Recognition of a chorismate mutase surface by a helical minibinder

The helical surface of Methylobacterium chorismate mutase posed a mixed chemical problem. Its nonpolar side chains lay among acids and bases, so a binder had to cover hydrophobic patches while accommodating charges of both signs.

Target sequence: MSEHREKLADLDRQIAEAIAKREDLIQRIPSLPPDSAEKAEAVCHRDALNEVLVSLRRYQRALNNVQQ

Starting minibinder, 88 residues: MSEAEKIREKFEKFKSLLDEFDEVEEVLNEKLRTGDYSREEVKELRRRQNEVFAKILEVADGMPSIDELEEYLKKLRADLFSSLGLSP

Folding the sequences together gives this model.
Amino acid sequence: MSEHREKLADLDRQIAEAIAKREDLIQRIPSLPPDSAEKAEAVCHRDALNEVLVSLRRYQRALNNVQQ
Amino acid sequence: MSEAEKIREKFEKFKSLLDEFDEVEEVLNEKLRTGDYSREEVKELRRRQNEVFAKILEVADGMPSIDELEEYLKKLRADLFSSLGLSP
């Protein structure tokens, strides 16, 4: 039984939100003008979301691990 | 201290604690895989892992929202490109 069920549920929602934002950027980036400020910003945004996601998934793993 | 610096410190502390947790877990998993451990070694590794986890929970409760983290990291990466002359 999970002591952290509510934290895990909230974390699932946060991860899903970050994934959705990243997917939108991944689909949009190839259509942006090469060497544009818009494309550079979108790439920076995608990379920022990746860093957030890596950390959130590591936290999720830690929460699941401690339950065992 | 600026708001961005506070966000940076909290996120870096969060990542550092996750690193520590993962390091302990890696040692524990290797010992369990090889069978090269005592009961006391496993007990101590699990105690240390739980201690780190309690700190992770504390930091996580005070963590900025995803939107705040996202904006900070976006700005940090943009500033790095600018300072290196790697404009898009």

The binder's first helix ran along the target from E51 to V66. Its second met target H4, K7 and the region beyond R58, and its third reached target Q14, K21 and the stretch from E41 to E51. Each variant was made from the best design so far, called the template. All structures and binding effects here were computed and would need experimental confirmation.

Variant 1. For L18N, the verdict was a large loss of predicted binding. In the first helix, leucine had rested against target S55, R58 and Y59, with a backbone hydrogen bond to R58. Asparagine kept only the packing against R58, suggesting that a small polar amide was a poor substitute for hydrocarbon here. The edit was discarded.

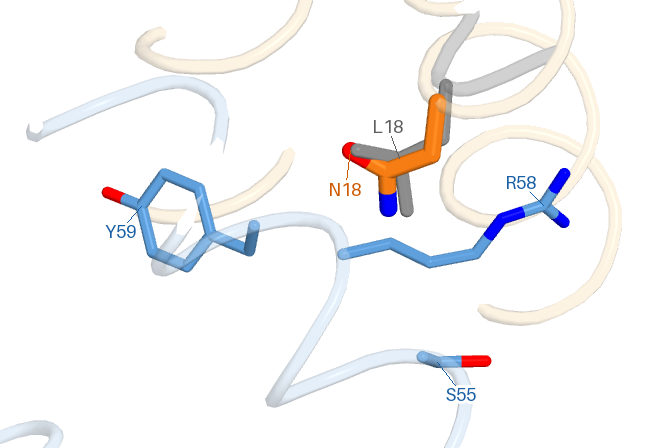
L18N beside target S55, R58 and Y59, with the old side chain gray, the new one orange and target residues blue. Here and below, any dashes link polar atoms that lie close in one sampled model; the text follows the consensus of the predictions, so the two can differ.

Variant 2. F11I/L57I was expected to lower affinity and was not kept. In the first helix, I11 lost the ring's contacts with target E51 and S55. In the second, I57 stayed against target K7 but exchanged H4 for Y59. Lost aromatic coverage was a plausible cause, although neither edit was tested alone.

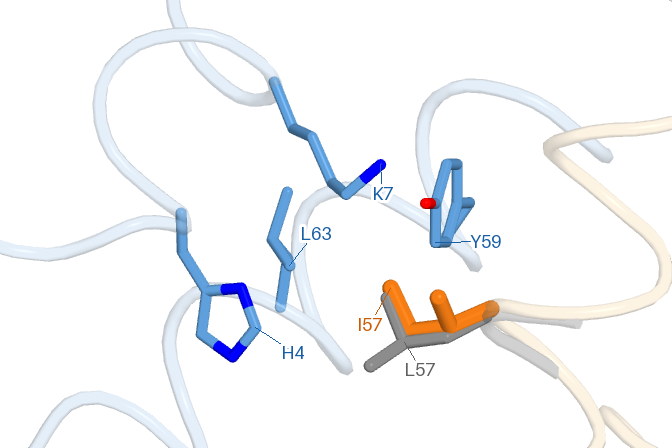
L57I with target H4, K7, Y59 and L63.

Variant 3. Judged against the template, I66R/K74E gave much weaker modelled binding. On the third helix, R66 traded packing against target Q14 for a salt bridge to E17, while E74 lost the lysine's bridge to target E41 and its contact with H45. The binder shifted, and its F11 lost contact with the target. An acid near target E41 may have been unfavorable, but the two effects could not be separated. Both edits were dropped.

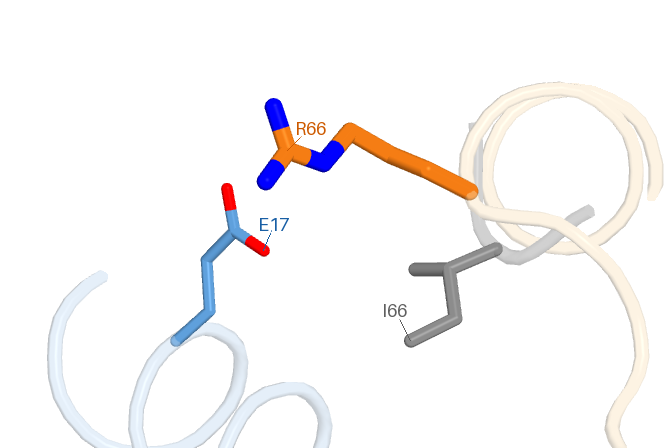
I66R near target E17, with the old binder laid onto the new pose.

Variant 4. With F53L, predicted affinity was essentially flat, and the template stood. The second-helix phenylalanine had spanned target A62, L63 and V66, whereas leucine reached only V66. A new contact between binder L69 and target V52 accompanied the change.

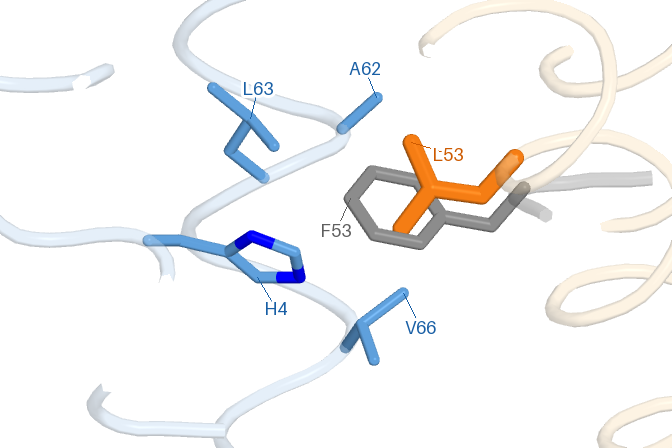
F53L with target H4, A62, L63 and V66.

Variant 5. The result for D22E was improved predicted binding. The first-helix aspartate had paired with target R58, and glutamate, one methylene longer, bridged both R58 and R61. Engaging the second arginine probably outweighed the loss of the backbone hydrogen bond from binder L18 to target R58. This variant became the template.

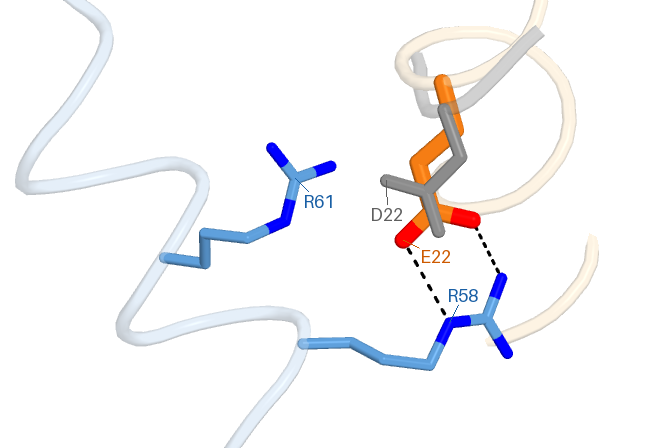
D22E with target R58 and R61.

Variant 6. Q49R was expected to leave affinity intact. The second-helix glutamine had no lasting contact with the target, and arginine merely grazed target N65. Binder E25 also settled against N65 but lost its salt bridge to target R61. The edit was not retained.

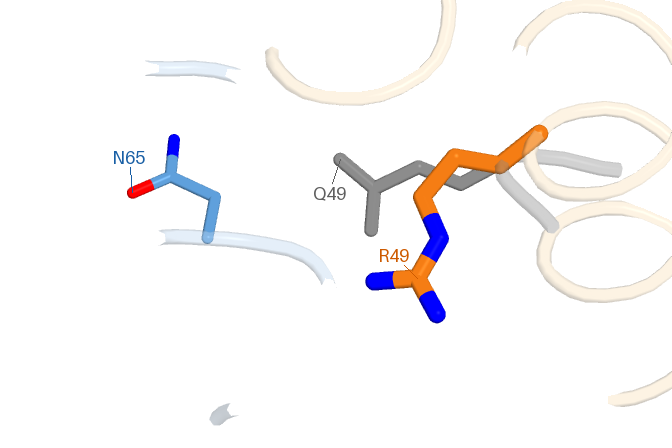
Q49R near target N65.

Variant 7. Against the template carrying E22, L18N again greatly diminished modelled binding and was rejected. This time asparagine preserved the contacts with target R58 and Y59 and added a hydrogen bond to the Y59 backbone, though binder E25 lost its bridge to target R61. The new bond presumably could not repay the cost of removing an amide from water and giving up leucine's nonpolar surface.

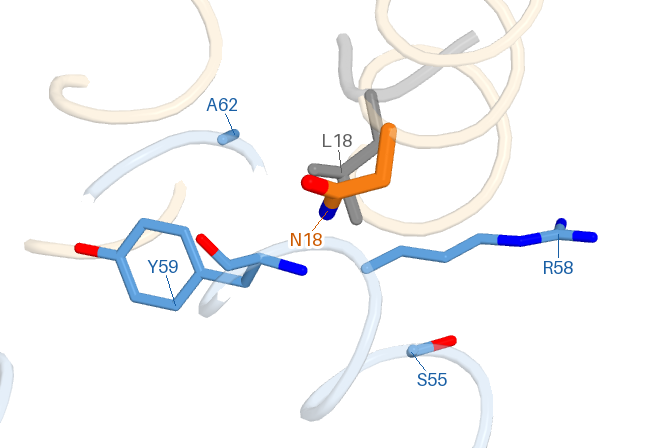
L18N with target S55, R58, Y59 and A62.

Variant 8. With R77F/F81Y, predicted affinity went up. In the template's third helix, R77 had touched only target C44, whereas F77 covered C44, D47 and A48. Y81 kept its ring against target C44 and gained a hydrogen bond to D47, as its added hydroxyl would allow. Elsewhere, binder K74 regained its bridge to target E41, while some first-helix packing was lost. Broader coverage and the new hydrogen bond may both have helped, but neither edit was isolated. The pair was carried forward.

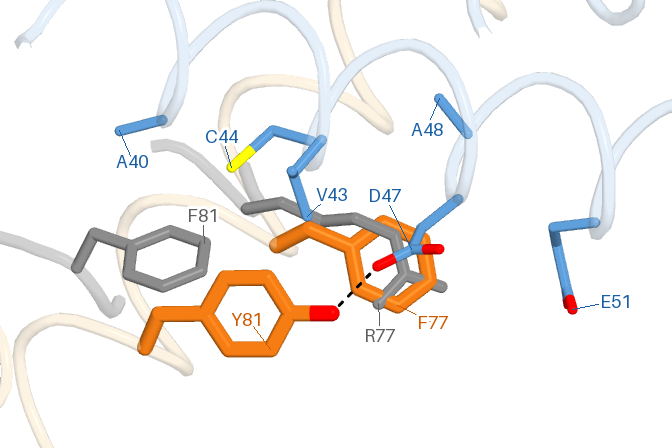
R77F/F81Y with target residues including C44, D47 and A48.

Variant 9. For I66L/A78F, computed binding held steady. On the third helix, L66 kept contact with target L56 but released Q14, while F78 lay against target C44, which alanine had only brushed. Neither edit entered the template.

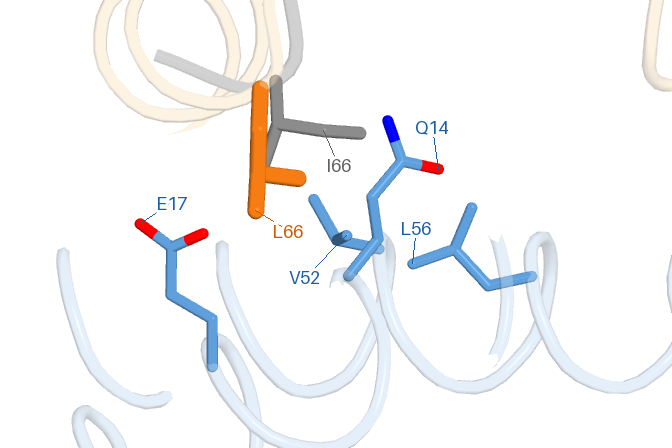
I66L with target Q14, E17, V52 and L56.

Variant 10. I66L alone was expected to leave affinity about the same and was set aside. Here leucine kept target Q14 and lost L56, the reverse of the previous arrangement. The site apparently accepted either aliphatic isomer.

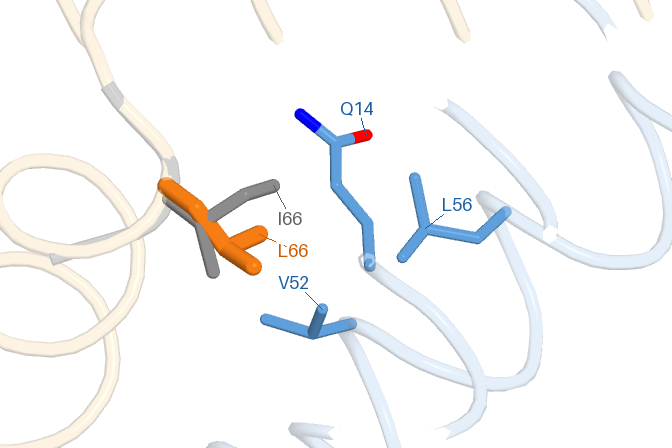
I66L with target Q14, V52 and L56.

Variant 11. Relative to the template, K74N made no appreciable change in modelled binding. Asparagine gave up the salt bridge to target E41 but stayed against H45 and reached C44. The bridge therefore seemed dispensable, and its loss alone was unlikely to explain variant 3. The template kept lysine.

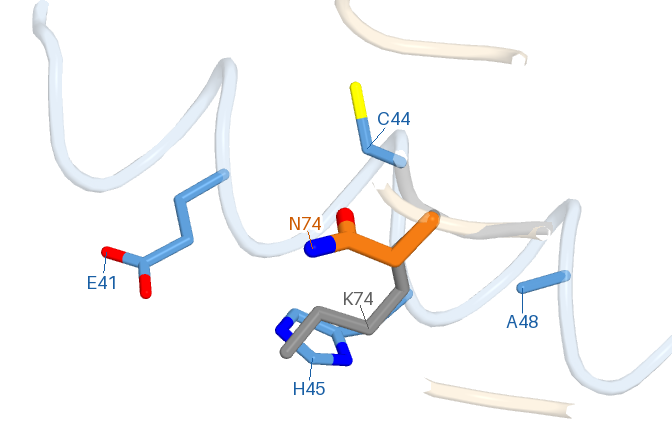
K74N with target E41, C44, H45 and A48.

Variant 12. With A78F alone, predicted affinity stayed level. The ring again made fuller contact with target C44 than alanine had, perhaps redundantly, since binder F77 and Y81 already covered that residue. Alanine was retained.

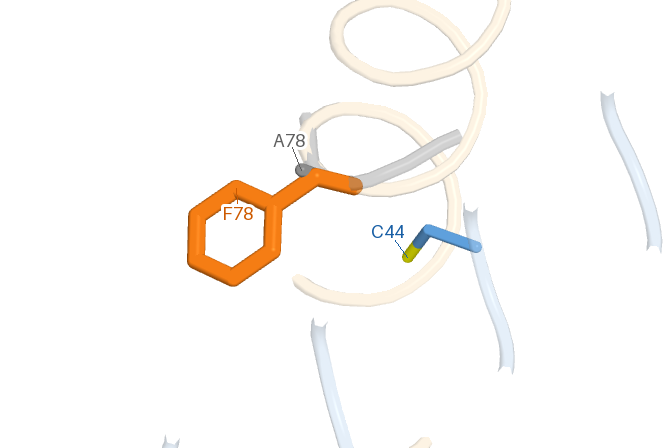
A78F beside target C44.

Variant 13. The outcome for E22D/E70D was little change in predicted binding, and the template remained. On the third helix, D70 preserved the salt bridge to target K21 and the hydrogen bond to H45, but no longer packed against H45 or L49. Binder D22 now reached both target R58 and R61. This suggested that pairing with both arginines mattered more than side-chain length itself.

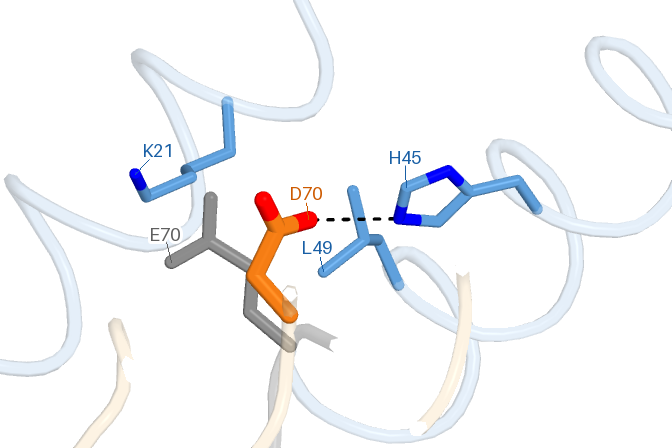
E70D with target K21, H45 and L49, with the old binder laid onto the new pose.

Variant 14. F53L, tried on the updated template, was again expected to preserve affinity and was not adopted. Leucine retained target V66 while losing H4, A62 and L63, and binder F21 gained contact with target N65. The ring's wider reach appeared to contribute little.

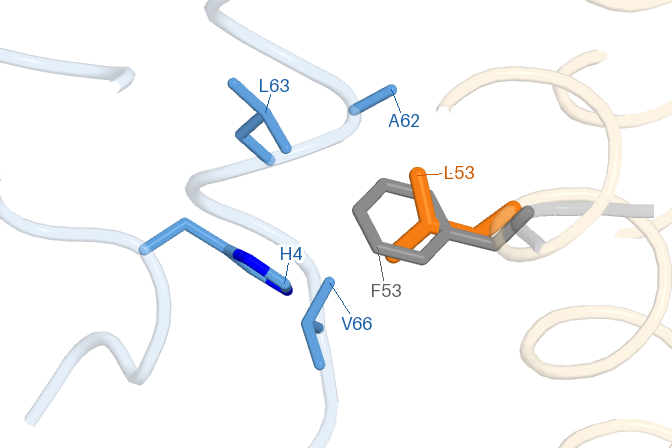
F53L with target H4, A62, L63 and V66.

Variant 15. Compared with the template, R8K brought no real change in computed binding. Neither side chain at this first-helix position made persistent contact with the target, and the positive charge was conserved. Arginine stayed.

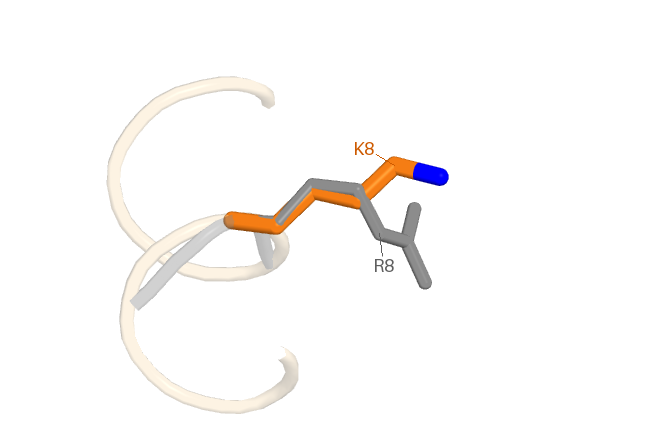
R8K, with no target residue near enough to be drawn.

Variant 16. With L73A, predicted affinity went down. The third-helix leucine had touched target A48 and E51, but alanine reached only A48, and binder I66 moved from target L56 to E17. Shortening the side chain probably left this part of the interface underfilled. The edit was discarded.

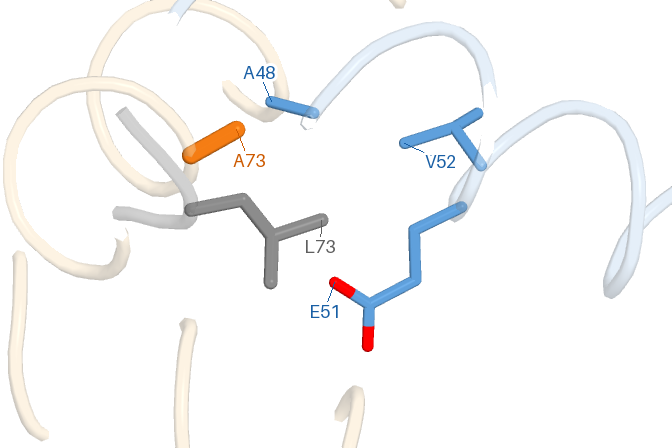
L73A with target A48, E51 and V52.

The best design was variant 8, which carried D22E/R77F/F81Y and was predicted to bind far better than the starting minibinder.

Final sequence: MSEAEKIREKFEKFKSLLDEFEEVEEVLNEKLRTGDYSREEVKELRRRQNEVFAKILEVADGMPSIDELEEYLKKLFADLYSSLGLSP

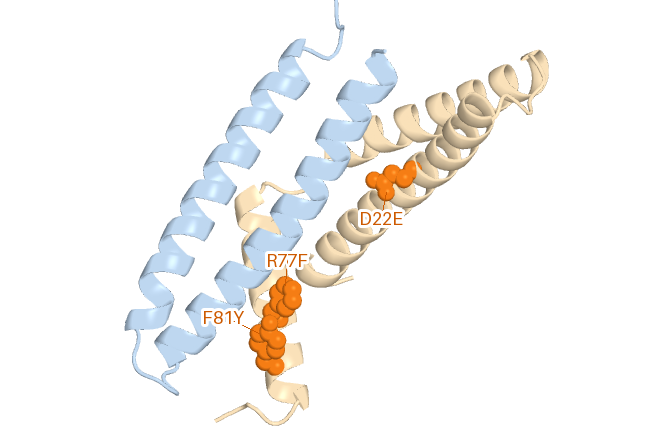
The final complex, with the target pale blue, the binder pale orange and the side chains changed from the start as orange spheres.

The predictions favored a binder with hydrophobic anchors bordered by matching charges. The clearest anchors were leucine at position 18, against target R58, and leucine at 73, over target A48 and E51. An acid at 22 able to engage both target R58 and R61 was favored, as was the aromatic pair F77 and Y81 around target C44 and D47. Binder F11 and L57 were best kept, though they were tested only together. Further salt bridges, mostly untested, joined binder K15 to target E51 and binder D19, E25, D61, D67 and E70 to the target's arginines and lysines.

Binder positions 8, 49, 53, 66, 74 and 78 each tolerated a substitution without predicted gain. The changes to avoid were a polar amide at 18, truncation at 73, and arginine at 66 combined with glutamate at 74.